# Reshaping a minibinder's interface with glutathione S-transferase D4

The target was glutathione S-transferase D4 from Thoracicalcarea.

Target sequence: MQYLVAVYGRPAFDHLYPAADHQRRATIDRLLQFDLGTLNRAILDYFDPVIHRGSAPDEAKANVLKQSLDYLDRFLEESGGEFVVGHRLSLADLALLATVSRLEAFNYRTESYQRLHTWKTRLQQTLPYYQECNAEGMAMFKEMLEQKKH

Starting binder: MKKIKLSFKQAVKFLMLFFNYVKIKGLSYDSSLYFFSLLNEYDAEEALDLFEKKYGKDSKEFKIQKNILKKVL

The two are predicted to dock like this:
Amino acid sequence: MQYLVAVYGRPAFDHLYPAADHQRRATIDRLLQFDLGTLNRAILDYFDPVIHRGSAPDEAKANVLKQSLDYLDRFLEESGGEFVVGHRLSLADLALLATVSRLEAFNYRTESYQRLHTWKTRLQQTLPYYQECNAEGMAMFKEMLEQKKH
Amino acid sequence: MKKIKLSFKQAVKFLMLFFNYVKIKGLSYDSSLYFFSLLNEYDAEEALDLFEKKYGKDSKEFKIQKNILKKVL
């Protein structure tokens, strides 16, 4: 049952999130956990108090964000290819790119992370529909920020 | 009856929109990856019907995924 469904219905999904390549799948899953639990968390922890409560920037949280970006830069150095997992685009690239793109809404500069900057710039230039999708994501994010103001 | 499955470019577009919605609107990865797997297996109308059956037509999950799919197709 499961095999027949995978064969007929999943060519695009199997390219981006392969079921049969267990090592690649496990690496993608670890990066998705890093994206949500480490990188996205660090961004929210640093910026939410500043944006929504008017707090002064917290130095310890700034350092956690810098460390999280350094980890991503190291993952890209260790990738062995032009994507976060080797030579092929995966779900992990798409998730991390969305998170890193959120930093642009805060004017947070990432150019000093060499591998991250190269990877981000390449994907922004080569992914189909990136500009359209990012513009929509930014519009939704700015709308969310406006609704949080009093 | 024409069957519509996502091309690779459409799957990439869907996932780029999905990750924005997940992080901004608070959708679970599990529900969204489930819908993506339906789109790879079934045509768009059938995938929406199956997703609606599981999550309900009034759910945040169904409404958002239907909207994203509309933008991709």
């Amino acid at each position: 049952m499961q095999y027949l469904v995978a064969v007929y219905g999943r060519p695009a999904f199997d390219h981006l999130y392969p079921a049969a390549d267990h090592q690649r799948r496990a690496t993608i899953d670890r990066l998705l956990q890093f994206d949500l639990g480490t990188l996205n968390r660090a961004i929210l922890d640093y910026f939410d108090p500043v944006i929504h409560r008017g707090s002064a920037p917290d130095e310890a949280k700034a350092n956690v964000l810098k460390q999280s970006l350094d980890y991503l830069d190291r993952f890209l150095e260790e990738s062995g290819g032009e994507f976060v997992v080797g030579h092929r685009l995966s779900l992990a690239d798409l998730a991390l790119l969305a998170t890193v793109s959120r930093l642009e809404a805060f004017n947070y500069r990432t150019e000093s992370y060499q591998r991250l900057h190269t990877w981000k710039t390449r994907l922004q230039q080569t992914l189909p529909y990136y500009q359209e999708c990012n513009a929509e994501g930014m519009a939704m994010f700015k709308e969310m920020l406006e609704q949080k103001k009093h | 009856m024409k069957k519509i499955k996502l091309s690779f470019k459409q799957a990439v577009k869907f996932l780029m929109l999905f990750f924005n919605y997940v992080k901004i609107k608070g959708l679970s990865y599990d529900s969204s990856l489930y819908f993506f797997s339906l789109l790879n297996e079934y045509d768009a109308e059938e995938a929406l019907d199956l997703f609606e059956k599981k999550y309900g037509k009034d759910s945040k999950e169904f409404k958002i995924q239907k909207n994203i799919l509309k933008k991709v197709l």

Every structure and binding outcome here came from computation, not experiment.

## Around target Glu132 and Glu136

The binder was first modified through Tyr21 to Met and Lys71 to Asp, and its predicted affinity fell sharply. Met21 still lay against target Met140 but lost the tyrosine's hydrogen bond to target Glu136. Asp71 replaced a salt bridge to that glutamate with a nearby negative charge. Both substitutions probably left Glu136 in poorer surroundings, and the starting binder remained the working design.

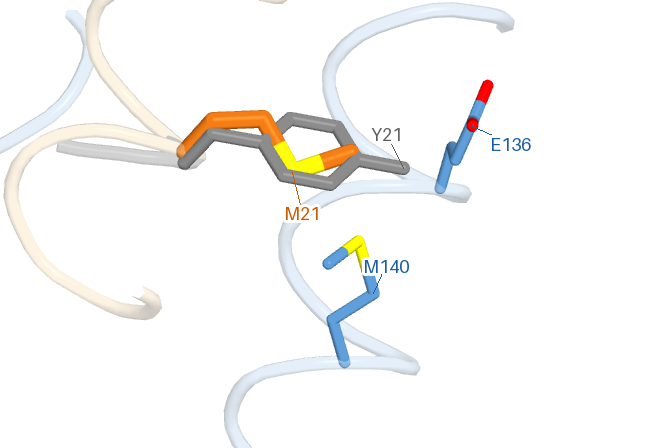
Tyr21 to Met beside target Glu136 and Met140, with the old side chain gray, the new one orange and target residues blue. The close-ups each come from a single predicted structure, whose polar contacts are dashed; the description keeps to bonds found in a majority of the models.

After Tyr21 to Trp and Asn40 to Gln, the computed affinity was lower. Trp21 preserved the contacts with target Glu136 and Met140. On binder helix 2, Gln40 left target Phe13 and hydrogen-bonded with target Arg10 and Tyr17 instead. The lost packing or the bulkier ring at position 21 may have outweighed those new bonds.

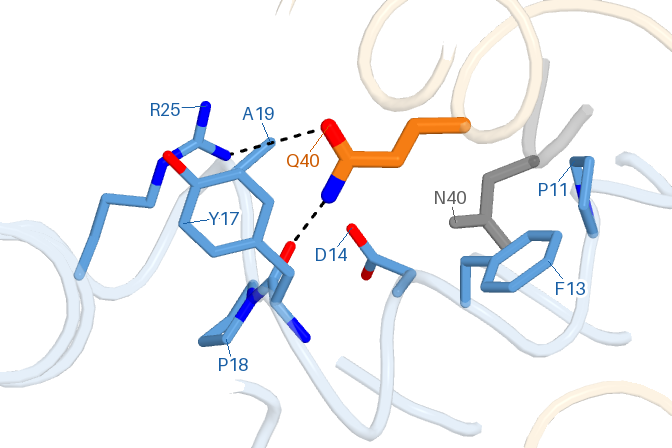
Asn40 to Gln near target Phe13 and Tyr17, with the old binder laid onto the new pose.

Following Lys13 to Phe and Leu33 to Ala, the binder was expected to bind far less tightly. Phe13, on binder helix 1, touched target Tyr129 and Cys133 but could not form the lysine's salt bridge to target Glu132. Ala33, on helix 2, no longer reached target Tyr17. Either loss could have contributed.

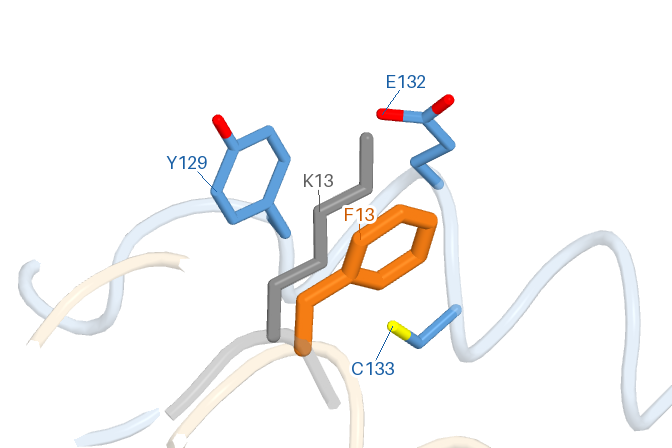
Lys13 to Phe among target Tyr129, Glu132 and Cys133.

With Asn20 to Ala and Glu41 to Ala, predicted binding was essentially unchanged, and neither substitution was kept. Binder Asn20 had rested on target Gly137, which the smaller alanine only grazed. Position 41 made no lasting target contact in either form. Neither original side chain seemed to contribute much in this design.

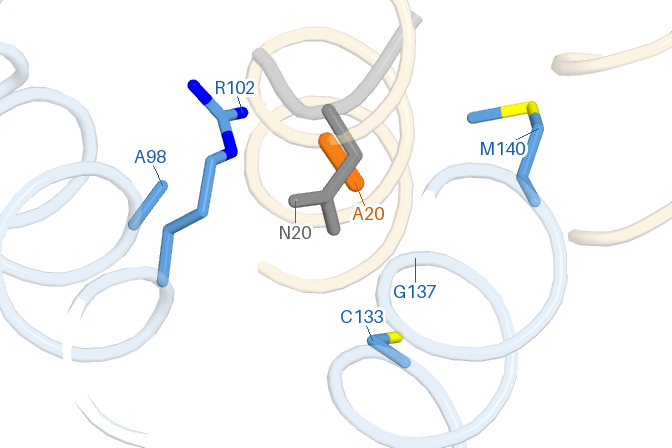
Asn20 to Ala near target Arg102, Gly137 and Met140.

Lys9 to Asn and Tyr29 to Ile yielded a mutant modelled as roughly equivalent to the working design, which stayed in place. Asn9 met target Pro128 as the lysine had, suggesting that this contact needed no charge. Ile29 gave up a hydrogen bond to target Asp35, while binder Lys23 gained contact with target Leu36. The bond was perhaps minor, or its loss was offset.

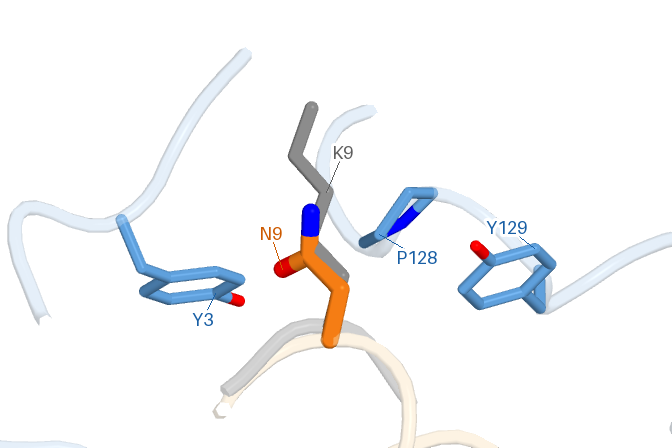
Lys9 to Asn beside target Pro128 and Tyr129.

## The target's Phe13 patch and its glutamates

When the binder was modified through Phe36 to Tyr and Asn40 to Pro, its predicted affinity fell. Both new residues still touched target Phe13, and Pro40 also reached target Arg10, so the contacts did not explain the decline. Proline lacks a backbone amide hydrogen and may have strained helix 2, or the added hydroxyl may have suited its nonpolar neighbor poorly.

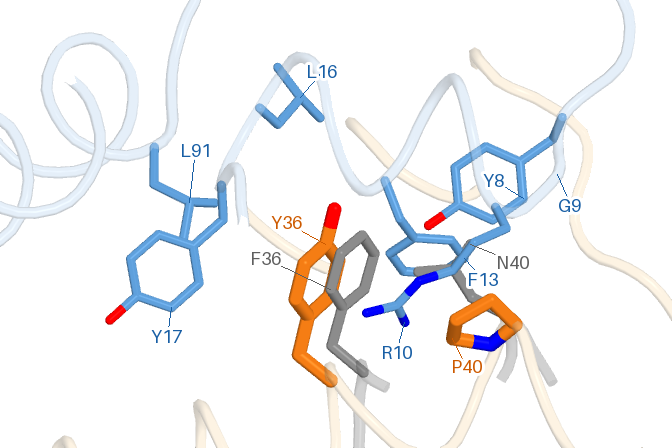
Asn40 to Pro and Phe36 to Tyr near target Arg10, Phe13 and Tyr17.

After Asn40 to Phe and Lys71 to Tyr, the computed affinity was much lower. This mutant could not be placed reliably on the target, leaving its new contacts unknown. Tyrosine could not have supplied the lysine's salt bridge to target Glu136, and a large ring at binder position 40 might have crowded target Phe13, but both explanations were tentative.

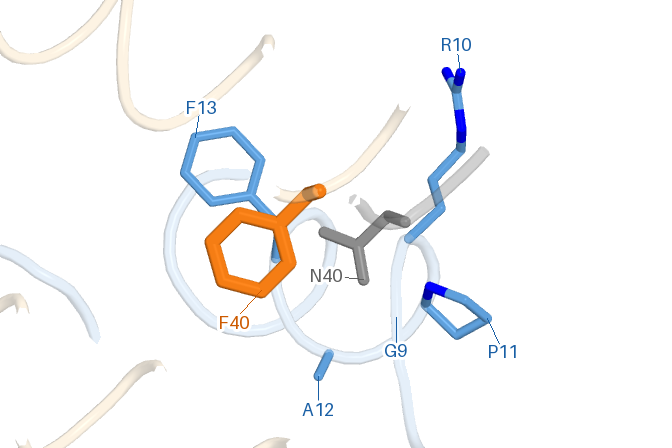
Asn40 to Phe near target Pro11, Ala12 and Phe13.

Following Lys13 to Arg and Lys71 to His, the binder was predicted to hold the target far more weakly. Arg13 kept a positive charge but moved its salt bridge from target Glu132 to Glu136, while His71 made no stable contact. Binder positions 13 and 16 also lost touch with target Tyr129, although Lys9 gained it. A lone arginine apparently could not replace lysines that each served a separate glutamate.

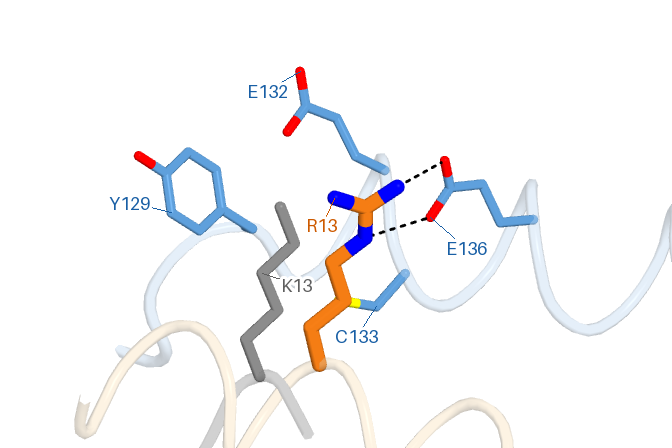
Lys13 to Arg among target Tyr129, Glu132, Cys133 and Glu136.

With Phe8 to Tyr and Phe36 to Met, predicted binding improved, and this mutant became the working design. Tyr8 stayed against target Leu16 but left Leu89. Met36 retained target Phe13 and extended to Tyr17 and Leu91. Nearby, binder Ala11 met target Ala12, and binder Asn40 gained a hydrogen bond to the backbone of target Phe13. Flexible methionine may have let these surfaces settle together better than a rigid ring did, though its effect was not separated from that of Tyr8.

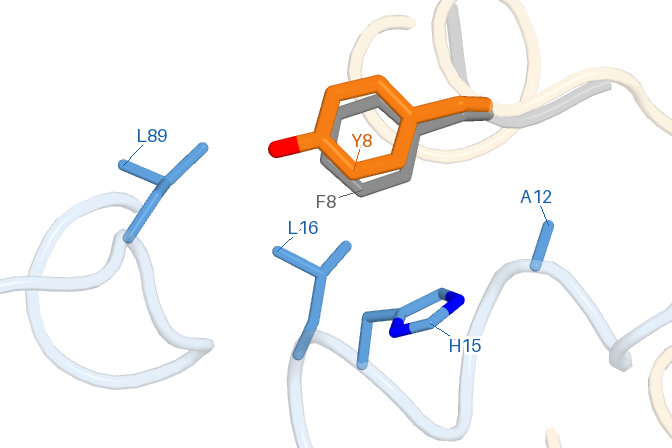
Phe8 to Tyr near target Ala12, His15, Leu16 and Leu89.

Tyr21 to Arg and Asn40 to Asp yielded a tighter predicted binder, and both were carried forward. Arg21 turned the hydrogen bond with target Glu136 into a salt bridge while still lying against target Met140. Asp40 kept its packing with target Pro11 and Phe13 and now hydrogen-bonded to the backbone of Ala12, Phe13 and Asp14. Those target residues begin a helix, where exposed amide groups and a partial positive charge suit a carboxylate. Both substitutions plausibly improved the electrostatic fit.

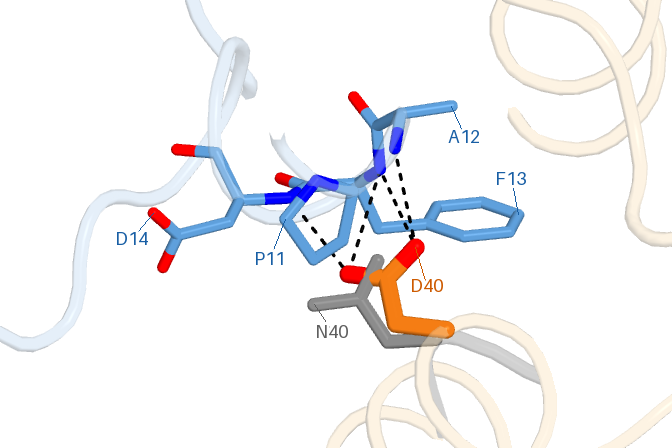
Asn40 to Asp beside target Pro11, Ala12, Phe13 and Asp14.

## The middle of binder helices 1 and 2

The binder was next altered through Lys13 to Phe and Leu33 to Val, and its computed affinity dropped steeply. No trustworthy bound arrangement emerged. In the working design, Lys13 had paired with target Glu132 and Leu33 had leaned on target Tyr17. Removing that charge while shortening the leucine echoed the earlier mutant carrying Phe13 and Ala33, and again the blame could not be divided.

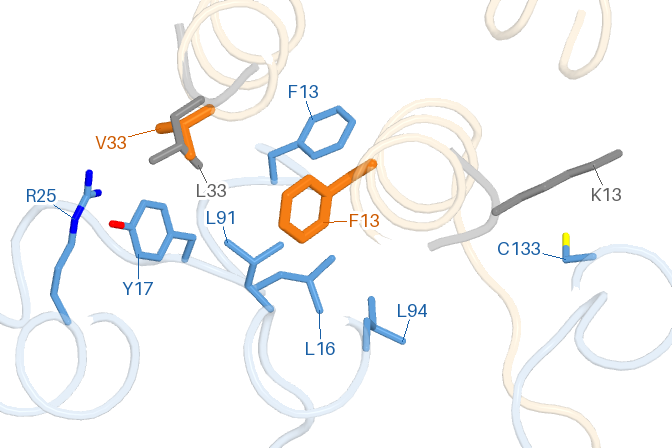
Lys13 to Phe and Leu33 to Val near target Cys133 and Tyr17, with the mutant laid onto the earlier design's pose.

After Lys13 to Leu and Phe19 to Val, the predicted affinity was about the same, so the working design stood. Leu13 touched target Tyr129 but lost Cys133 and the salt bridge to Glu132. Val19 kept target Ala95 and withdrew from Leu91 and Leu94. Meanwhile, binder Met16 gained target Leu94 and Leu127, and binder Val12 gained target Leu16. This new hydrophobic packing may have compensated, and the salt bridge was evidently not indispensable.

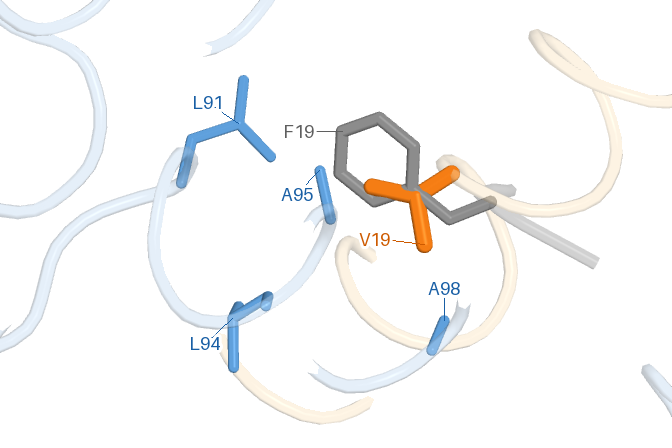
Phe19 to Val facing target Leu91, Leu94, Ala95 and Ala98.

Following Phe19 to Tyr and Arg21 to Gln, the binder was expected to bind much less tightly. Tyr19 met the same target residues, Leu91, Leu94 and Ala95, but brought a hydroxyl to this nonpolar patch, where shedding water could be costly. Neutral Gln21 lost the salt bridge to target Glu136 and only brushed Met140. Both changes were plausible liabilities.

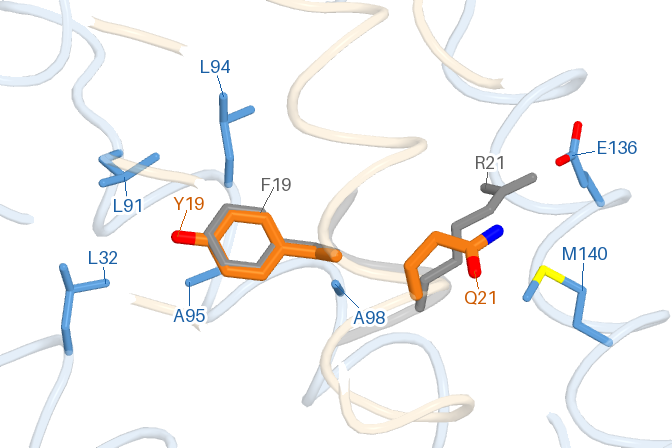
Phe19 to Tyr and Arg21 to Gln with target Leu91, Leu94, Ala95, Glu136 and Met140.

With Tyr29 to Asn and Leu33 to Ile, modelled binding held roughly steady, and the pair was not adopted. Asn29 lost the tyrosine's contacts with target Leu32 and Leu36, again suggesting a tolerant position. Ile33 still reached target Tyr17, so a hydrophobic side chain of leucine's size seemed sufficient there.

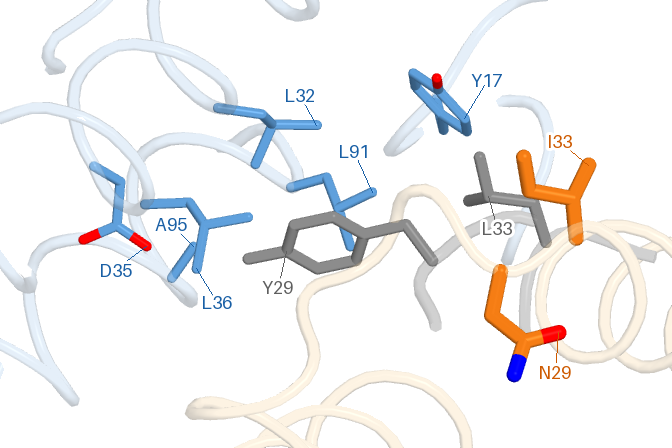
Tyr29 to Asn and Leu33 to Ile near target Tyr17, Leu32 and Leu36.

## Around target Tyr129 and Met140

Lys13 to Met and Arg21 to Asn yielded a looser predicted binder. Met13 preserved packing with target Tyr129 and Cys133 but had no charge to offer Glu132. The short Asn21 lost target Glu136 and scarcely reached Met140. Binder Asn20 and Lys25 picked up contact with that methionine, apparently too little to make up for the losses.

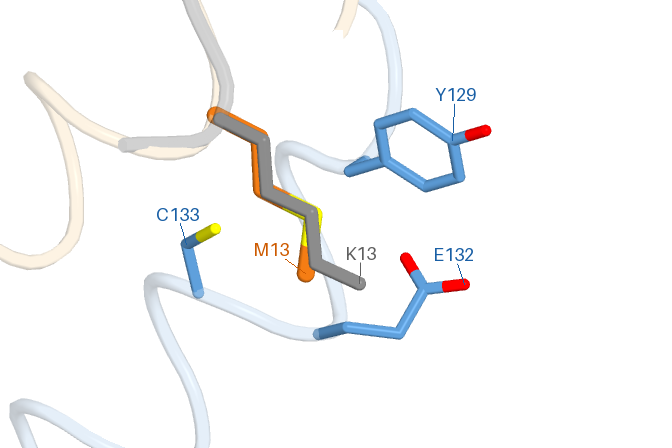
Lys13 to Met beside target Tyr129, Glu132 and Cys133.

When the binder was modified through Met1 to Leu and Lys25 to Tyr, its predicted affinity rose, and the mutant became the working design. Position 1, in a loop, had no persistent target contact before or after. On helix 1, Lys25 had only skimmed target Met140, whereas Tyr25 settled against it. Aromatic rings interact favorably with methionine's polarizable sulfur, making this the likelier source of the gain, although it was not tested alone.

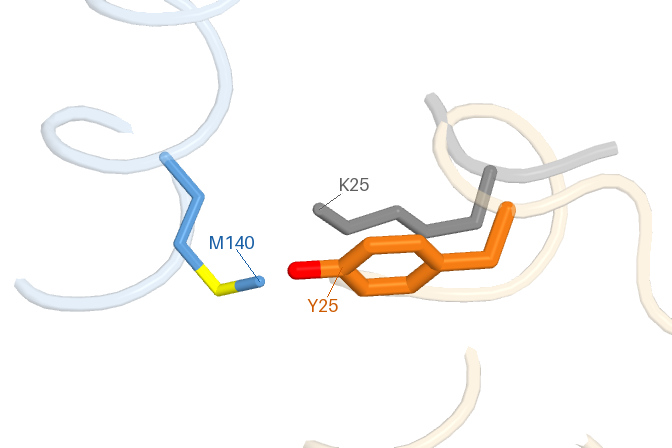
Lys25 to Tyr beside target Met140.

After Tyr8 to Leu and Lys13 to Leu, the computed affinity was far lower, and the binder adopted a different pose. Leu8 lost the ring's contacts with target His15 and Leu16. Leu13 left target Tyr129, Glu132 and Cys133 for the target's own Tyr8. Because Leu13 had been tolerated alongside Val19, the damage may have come from losing the ring, or from weakening both sites at once.

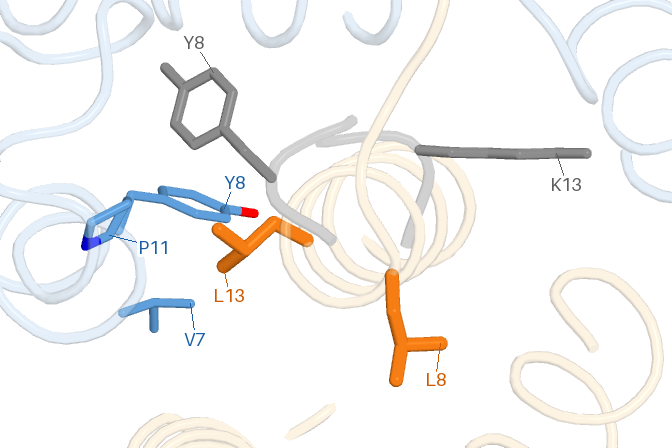
Lys13 to Leu and Tyr8 to Leu near target Val7, Tyr8 and Pro11, with the old binder laid onto the new pose.

## The whole interface

The best design combined Met1 to Leu, Phe8 to Tyr, Tyr21 to Arg, Lys25 to Tyr, Phe36 to Met and Asn40 to Asp. Its interface was modelled with confidence, and its predicted binding was far better than that of the starting binder.

Final binder: LKKIKLSYKQAVKFLMLFFNRVKIYGLSYDSSLYFMSLLDEYDAEEALDLFEKKYGKDSKEFKIQKNILKKVL

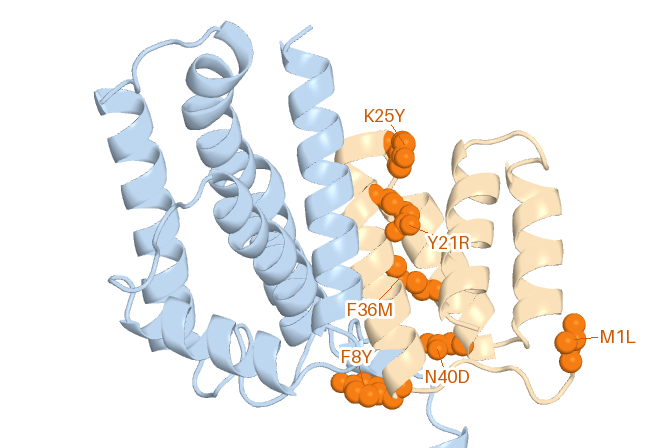
The whole final complex, with the target pale blue, the binder pale orange and side chains that differ from the start as orange spheres.

Substitutions came in pairs, so preferences at single positions remained inferences. The predictions favored a hydrophobic face on binder helix 1, with Leu15 and Phe19 against target Leu91 and Leu94, Met16 against target Tyr130 and Cys133, and aromatic residues at positions 8 and 25 for target Leu16 and Met140. Beside that face, they favored positive charge from binder Arg21 and Lys71 toward target Glu136. Binder Lys23 paired with target Asp35 but was never varied. On helix 2, they favored leucine or isoleucine at 33 for target Tyr17, methionine at 36 for target Phe13, and aspartate at 40 to cap the target helix beginning at Ala12.

Binder positions 9, 20, 29 and 41 tolerated the substitutions tried. The predictions disfavored mutants that replaced Lys71, exchanged Arg21 for a neutral amide, shortened Leu33, removed the ring at 8, added a hydroxyl at 19, or put glutamine, proline or phenylalanine at 40. Lysine, paired with target Glu132, remained the safest predicted choice at binder position 13, where a replacement broke even only when accompanied by new hydrophobic packing nearby.